User: The target is small ribosomal subunit protein eS17 from Thermoplasmata: MGNVRPTYIKRMAIKLVEQLPEQFSDDFNANKRAIEEYTNIDSKIMRNRIAGYISKILEDKKGKNETPEEN

The starting antibody Fv, numbered sequentially along each chain, is: VH: EVQLQESGAELVRPGTSVKMSCKAAGYTFTKYGMGWVKQRPGHGLEWIGDILPLIGRINYNEKFKGKATLTADTSSSTAYMQLSSLTSEDSALYYCARALGFPIFVFDYWGQGTLVTVSA VL: DIVMTQSPASLSASVGETVTITCRASENIDDDLTWYQQKQGKSPQLLVYNADDLFEGVPSRFSGSGSGTQFSLKINSLQPEDFGSYYCQHDDLYSLTFGTGTKLEIK

Predicted structure:
């Protein structure tokens, strides 16, 4: 399975959130299960790291919903 | 071992449609994306689109929207591509390719290609 | 969309020589660059991903390097089986772009 660099983990997490937005949330354990369901990632350590980064991405998006845009 | 077996060569007339297949073996079909790539002599490789078979999510190259239609049948582990309104510019070799490291960003296994020839 | 331009378009080299093929992206793509080899009459094969990660089974005489907009594929001590076409590729979020290709001919 390829390189486990931090940039690879981040890139995988970003692509998963953008390509499967309805399958992921800020819930770490739910994200772990979604990665098992929808990906070929066979390393538990890699799945945990990706799930953690997905959770952070989506947590940060929640924090940016302070001022809704008009129209 | 991973195998992608594409359907046989097609000789077709302009204005018609063609549907080709890519049968996967040796891996869990729903765990990988499947991409499609066009190759014409002198034009290199051109990405057409890809599909995530488990949920049917599809990304198309804008150039091929309306030309190509991607589908997949998880029960037979087979991906399909239909090309519509064929012209001579659609004459090419068409590959299916499995995406390594879902979601789709590199292709680790390729089919042998389906040759499509469009002639009047 | 991002344009991937390879150079040279073709080159000839002798067995045992070392060659370098380059790929230029029209904007920064960090290290998200993949290399494929296509031997005459065959399907493409994955060589390198993430700019410098060798795919399993690829001989160590192949190496990738670069980041940002400039990338290279180096082939040390060319073998007869190395001739063919080489393509770089970038995977954008919803699309893929192949480079223009480099044809390597062995003298």
């Amino acid at each position: 399975m390829g390189n486990v660099r931090p940039t690879y983990i981040k890139r995988m997490a970003i692509k998963l959130v953008e390509q499967l937005p309805e399958q992921f949330s800020d819930d770490f354990n739910a994200n772990k299960r979604a990665i098992e369901e929808y990906t070929n990632i066979d390393s538990k350590i890699m799945r945990n790291r990706i799930a953690g980064y997905i959770s952070k991405i989506l947590e940060d998006k929640k924090g940016k919903n302070e001022t809704p845009e008009e129209n | 071992e991973v195998q992608l077996q594409e359907s046989g060569a097609e000789l077709v007339r302009p204005g018609t449609s063609v549907k080709m297949s890519c049968k996967a073996a040796g891996y869990t079909f729903t765990k990988y994306g499947m991409g499609w790539v066009k190759q014409r002599p002198g034009h290199g490789l051109e990405w057409i689109g890809d599909i995530l078979p488990l949920i049917g999510r599809i990304n198309y190259n804008e150039k091929f929207k309306g030309k190509a239609t991607l589908t997949a049948d998880t029960s037979s582990s087979t991906a399909y591509m239909q090309l519509s309104s064929l012209t001579s510019e659609d004459s090419a070799l068409y590959y299916c390719a499995r995406a390594l490291g879902f979601p789709i960003f590199v292709f680790d296994y390729w089919g042998q290609g389906t040759l499509v020839t469009v002639s009047a | 969309d991002i344009v991937m331009t390879q150079s040279p378009a073709s080159l000839s080299a002798s067995v045992g020589e070392t060659v370098t093929i380059t790929c230029r992206a029209s904007e920064n793509i960090d290290d998200d660059l993949t290399w494929y080899q296509q031997k005459q009459g065959k399907s493409p094969q994955l060589l390198v991903y993430n700019a410098d990660d060798l795919f399993e089974g690829v001989p160590s005489r192949f190496s990738g390097s670069g980041s940002g907009t400039q990338f290279s594929l180096k082939i040390n001590s060319l073998q007869p089986e190395d001739f063919g076409s080489y393509y770089c590729q970038h995977d954008d979020l919803y699309s893929l772009t192949f480079g223009t290709g480099t044809k390597l001919e062995i003298k």

Reply: All structures and binding changes here come from a model's predictions of each variant's interface, not from measurements.

User: What does heavy Y32L/light N50D do?

Reply: It is a poorer predicted binder than the starting design. Heavy Y32 hydrogen-bonds to target N40, while light N50 hydrogen-bonds to target R5 and R11 and rests against Y8. The variant cannot be placed reliably on the target, so its contacts are unknown, and either mutation could be responsible.

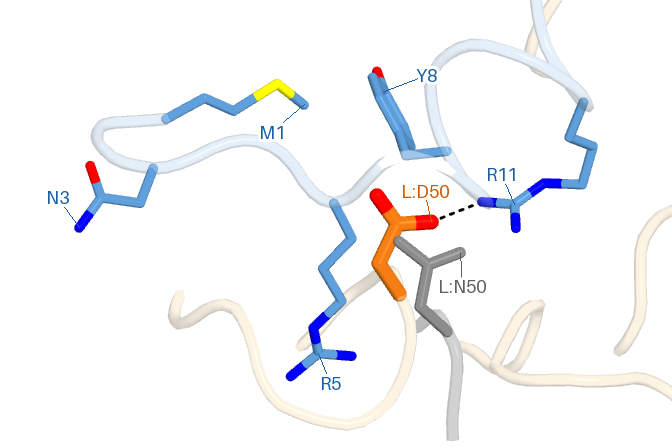
Light N50D is shown near target R5, Y8 and R11, with the old side chain gray, the new one orange and target residues blue. The close-ups each come from a single predicted structure, whose polar contacts are dashed; the text follows the consensus of the predictions, so the two can differ.

User: What about heavy R57F?

Reply: Predicted binding is much weaker. In CDR-H2, arginine lies against target Q19 and hydrogen-bonds to its backbone. A phenylalanine side chain cannot donate that bond, which may explain the loss, though there is no dependable structure to check.

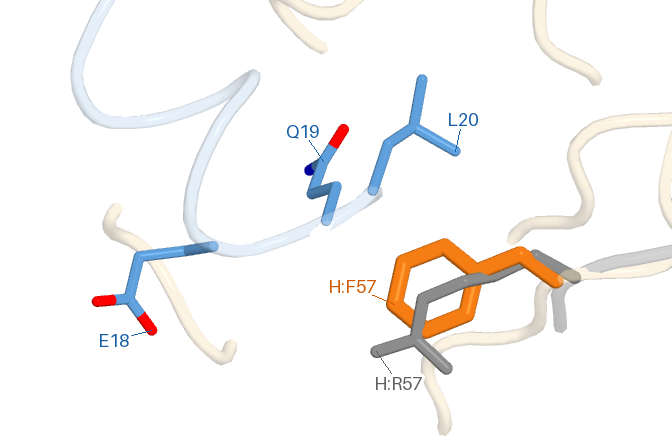
Heavy R57F appears beside target E18, Q19 and L20.

User: How does heavy Y32T fare?

Reply: It scores about level with the starting design, which remains the current lead. Threonine in CDR-H1 only grazes target N40, losing tyrosine's hydrogen bond, while heavy L52 gains contact with target L20. The tyrosine therefore looks dispensable.

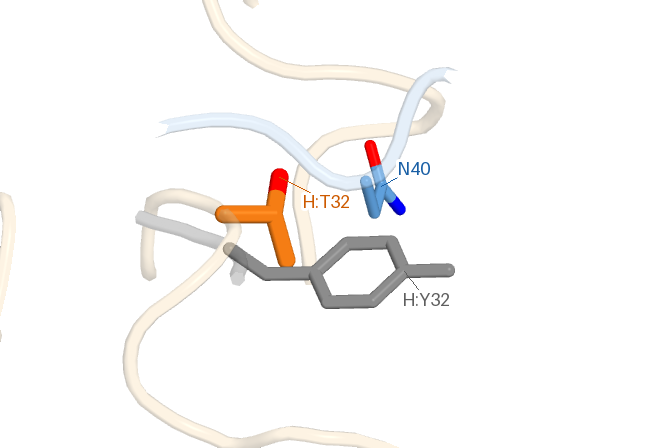
Heavy Y32T is drawn with target N40.

User: And heavy F102Q/light D53F?

Reply: Predicted binding is essentially unchanged, so neither mutation is kept. Glutamine in CDR-H3 gives up phenylalanine's packing against target L20, Y38 and T39. Light F53 trades a salt bridge to target R5 and a hydrogen bond to N3 for packing on V4 and R5. New contacts from heavy I104 and F105 to target K15 may compensate.

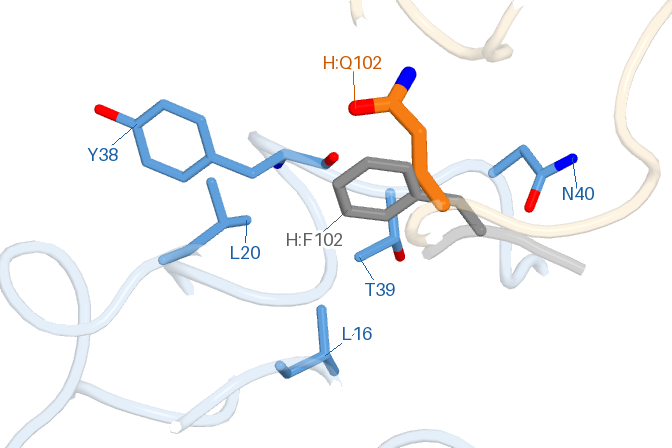
Heavy F102Q is shown among target L16, L20, Y38, T39 and N40.

User: What happens with heavy L54N/light D91V?

Reply: This variant is expected to be a weaker binder. Heavy L54 sits against target Y38, and light D91 in CDR-L3 forms a salt bridge with target K15. Losing either the hydrophobic contact or the charge pair could hurt, but the new arrangement is too uncertain to interpret.

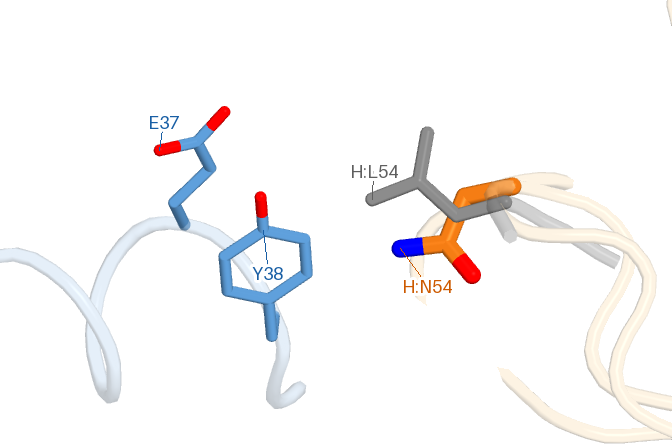
Heavy L54N appears next to target E37 and Y38.

User: How about heavy P103E/light D53L?

Reply: The pair brings a large predicted loss. Heavy P103 nestles against M12, K15 and L16 on a target helix, and light D53 pairs with target R5. No reliable pose emerges. Plausibly, a flexible, charged glutamate suits that largely nonpolar patch poorly, although the leucine may also contribute.

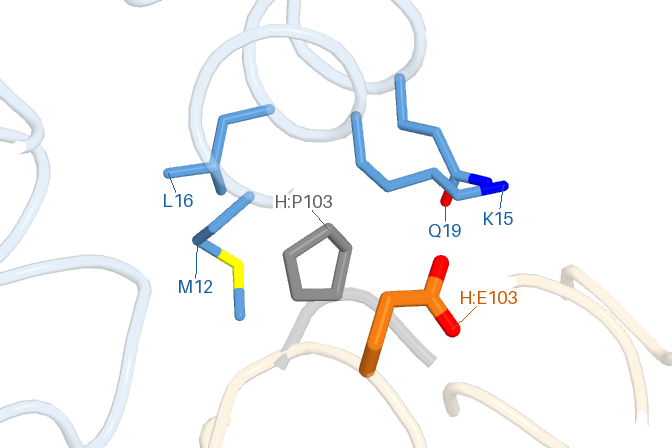
Heavy P103E is drawn with target M12, K15, L16 and Q19.

User: What comes of heavy I104L/light N50S?

Reply: It is a comparable predicted binder, and the current lead stays. Heavy L104 makes a backbone hydrogen bond to target K15, which isoleucine only brushes. Light S50 keeps its backbone bond to target R5 but loses asparagine's contacts with Y8 and R11. The gains and losses may cancel.

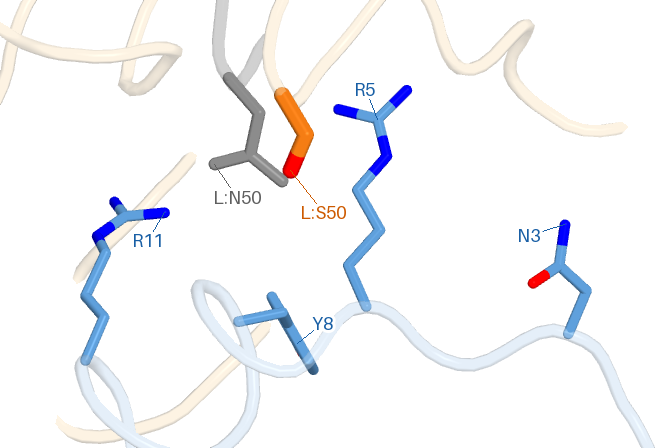
Light N50S is shown with target N3, R5, Y8 and R11.

User: What does heavy G101D do?

Reply: Predicted binding is stronger, and this variant becomes the current lead. Glycine in CDR-H3 scarcely reaches target M12 and N40, whereas aspartate hydrogen-bonds to target Y8. Heavy I104 also gains packing on that tyrosine, and the heavy L100 backbone bonds to target N40, though heavy F102 loses some packing. A carboxylate is a good partner for a tyrosine hydroxyl and may help seat the loop.

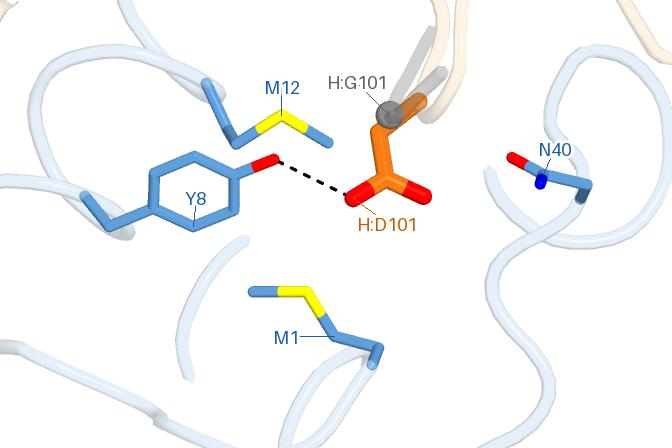
Heavy G101D appears with target Y8, M12 and N40.

User: On that background, what about light A51D?

Reply: There is no real predicted change, and the mutation is dropped. Neither residue at this CDR-L2 position makes lasting contact with the target, so the added charge apparently finds no partner.

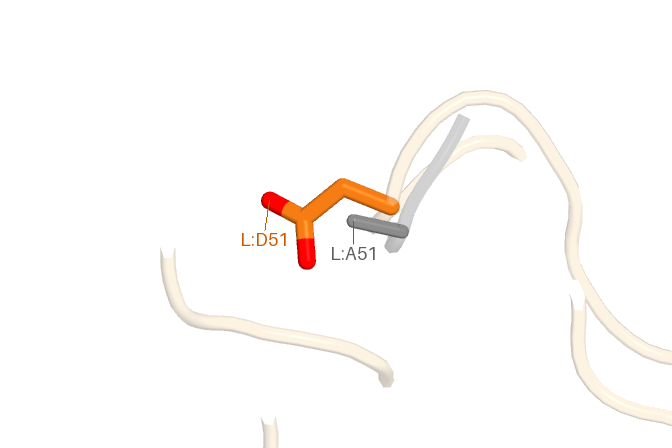
Light A51D is shown with no target residue close enough to draw.

User: And heavy L100N?

Reply: It scores below the current lead. Leucine's backbone hydrogen bond to target N40 fades to a glancing contact, and light N50 loses its packing on target Y8. Since asparagine has the same backbone atoms, the effect is probably indirect, through the shape of CDR-H3.

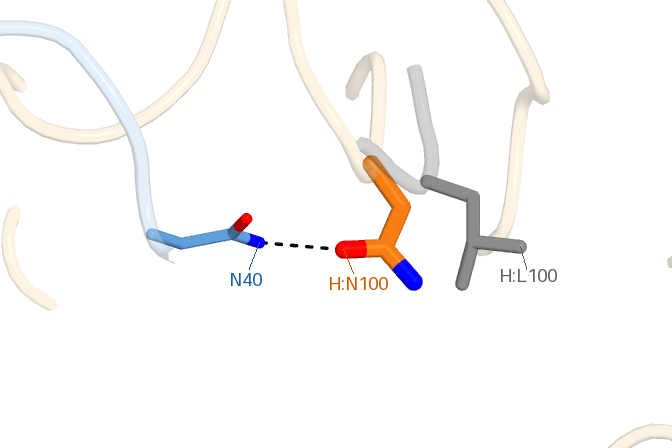
Heavy L100N is drawn beside target N40.

User: How does heavy I104F/light D53Q compare?

Reply: It is a poorer predicted binder. Phenylalanine covers the same target residues as isoleucine: Y8, R11, M12 and K15. Light Q53 loses the salt bridge to target R5 and hardly reaches it. The missing charge is a plausible cause, but the bulkier ring cannot be excluded.

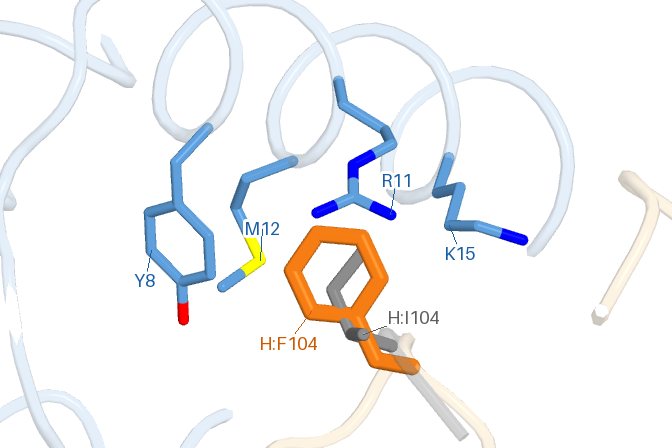
Heavy I104F is shown among target Y8, R11, M12 and K15.

User: What about heavy Y32S/I55L?

Reply: Predicted binding holds steady, and the pair is not carried forward. Serine's hydroxyl can stand in for tyrosine's, and a hydrogen bond to target N40 remains. Heavy L55 keeps isoleucine's contacts with target L20 and Y38 and adds Q23, while heavy L100 loses its bond to target N40.

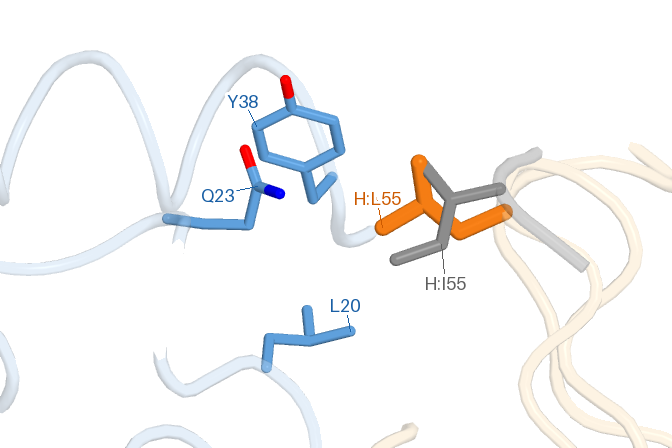
Heavy I55L appears with target L20, Q23 and Y38.

User: What is the effect of heavy K31S?

Reply: The result is a predicted loss. Lysine reaches from CDR-H1 to hydrogen-bond with the backbone of target E36 and T39. Serine merely skims target N40, and is probably too short to reach those carbonyls.

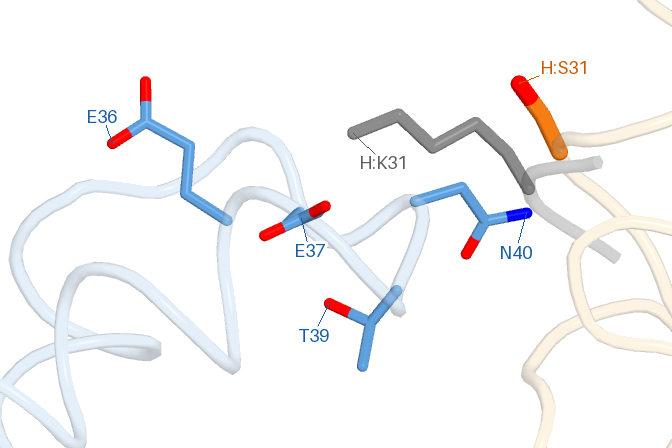
Heavy K31S is drawn with target E36, E37, T39 and N40.

User: And light N50D/L93Y?

Reply: This is expected to be a far weaker binder. Light D50 gains a salt bridge to target R11 but stops packing on Y8. In CDR-L3, leucine lies against target K15 and E18 and bonds through its backbone to Q19; tyrosine instead lies against target R11, I14 and K15, without that bond. Light N50D has now appeared in two weaker predicted binders, but never alone, so its share is unclear.

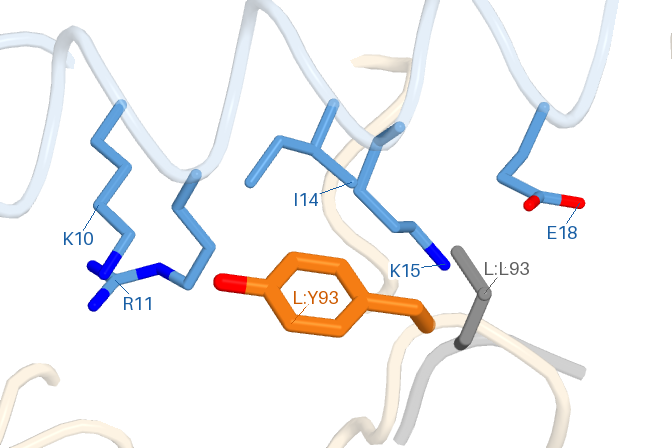
Light L93Y is shown near target R11, I14, K15 and E18.

User: How does heavy Y32A/light D52G fare?

Reply: It scores about the same as the current lead, which stays. Alanine gives up the hydrogen bond and most contact with target N40, and glycine removes a salt bridge to target R5. Light D31 and D53 also pair with that arginine, perhaps making light D52 redundant.

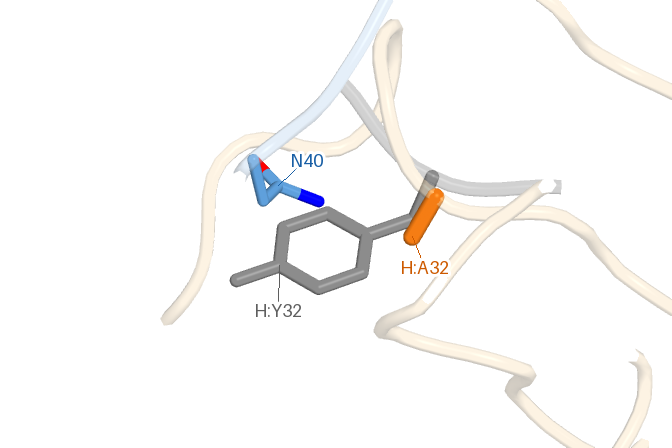
Heavy Y32A appears beside target N40.

User: What does heavy I104V do?

Reply: Predicted binding barely moves, so isoleucine is retained. Valine still packs against target Y8, R11 and M12, losing only K15. A smaller branched hydrophobic side chain seems sufficient here.

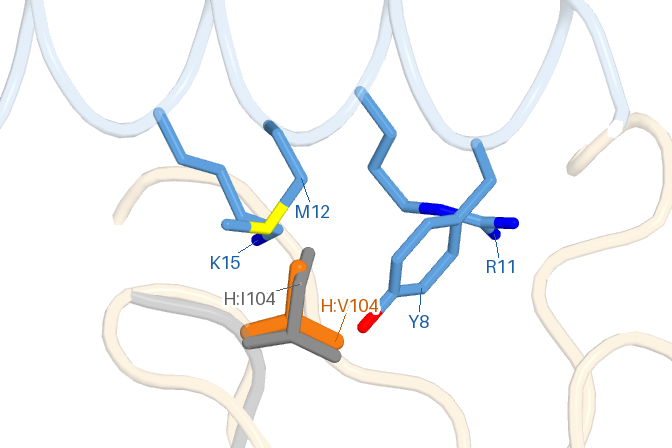
Heavy I104V is drawn with target Y8, R11, M12 and K15.

User: What about heavy Y32A/A99P?

Reply: It gives a predicted gain and becomes the current lead. Heavy A32 packs on target N40 without tyrosine's hydrogen bond. Heavy A99 has no steady target contact, but proline there bonds through its backbone to target N40, as heavy K31 now does too. Proline may stiffen the base of CDR-H3 while alanine makes room, though proline is never tested alone and the gain belongs to the pair.

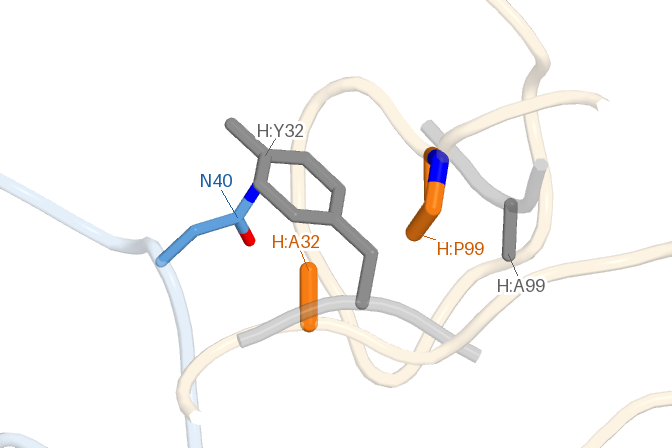
Heavy Y32A/A99P is shown with target N40.

User: Which design is best overall?

Reply: The one carrying heavy Y32A/A99P/G101D, with the light chain unchanged. It is expected to be a much stronger binder than the start, and its modelled interface is moderately confident. Its sequence is: VH: EVQLQESGAELVRPGTSVKMSCKAAGYTFTKAGMGWVKQRPGHGLEWIGDILPLIGRINYNEKFKGKATLTADTSSSTAYMQLSSLTSEDSALYYCARPLDFPIFVFDYWGQGTLVTVSA VL: DIVMTQSPASLSASVGETVTITCRASENIDDDLTWYQQKQGKSPQLLVYNADDLFEGVPSRFSGSGSGTQFSLKINSLQPEDFGSYYCQHDDLYSLTFGTGTKLEIK

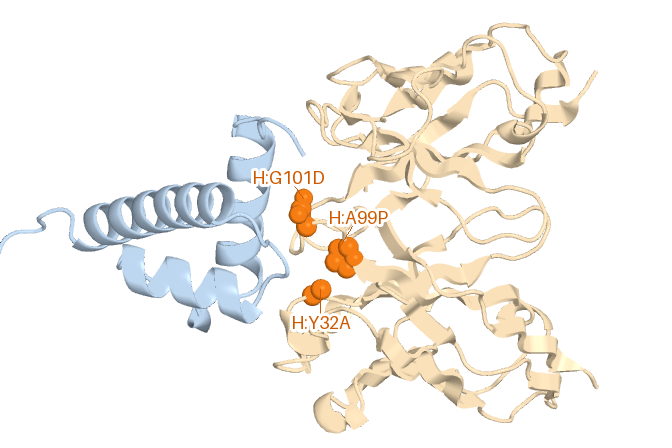
The whole final complex is shown with the target pale blue, the binder pale orange and the side chains that differ from the start as orange spheres.

User: What does this target want from a binder?

Reply: The predictions favor a CDR-H3 with a hydrogen-bond acceptor at heavy 101 for target Y8, proline at heavy 103 against target M12, K15 and L16, and an aliphatic residue at heavy 104. Target N40 is held by backbone hydrogen bonds from heavy K31, P99, L100 and F102, with a small residue sufficing at heavy 32. Heavy K31 supplies a long donor for the target backbone, heavy R57 meets target Q19, and hydrophobic heavy L52, L54 and I55 cover target L20 and Y38.

On the light chain, the modelled interface sets acidic D31, D32, D53 and D91 against target R5, R11 and K15, with light N50 on target Y8 and light L93 along target K15 and E18.

The predictions argue against heavy R57F, K31S and L100N individually. Less certainly, because they come only in pairs, they disfavor heavy P103E, L54N and I104F, light N50D, D91V and L93Y, and leucine or glutamine at light 53.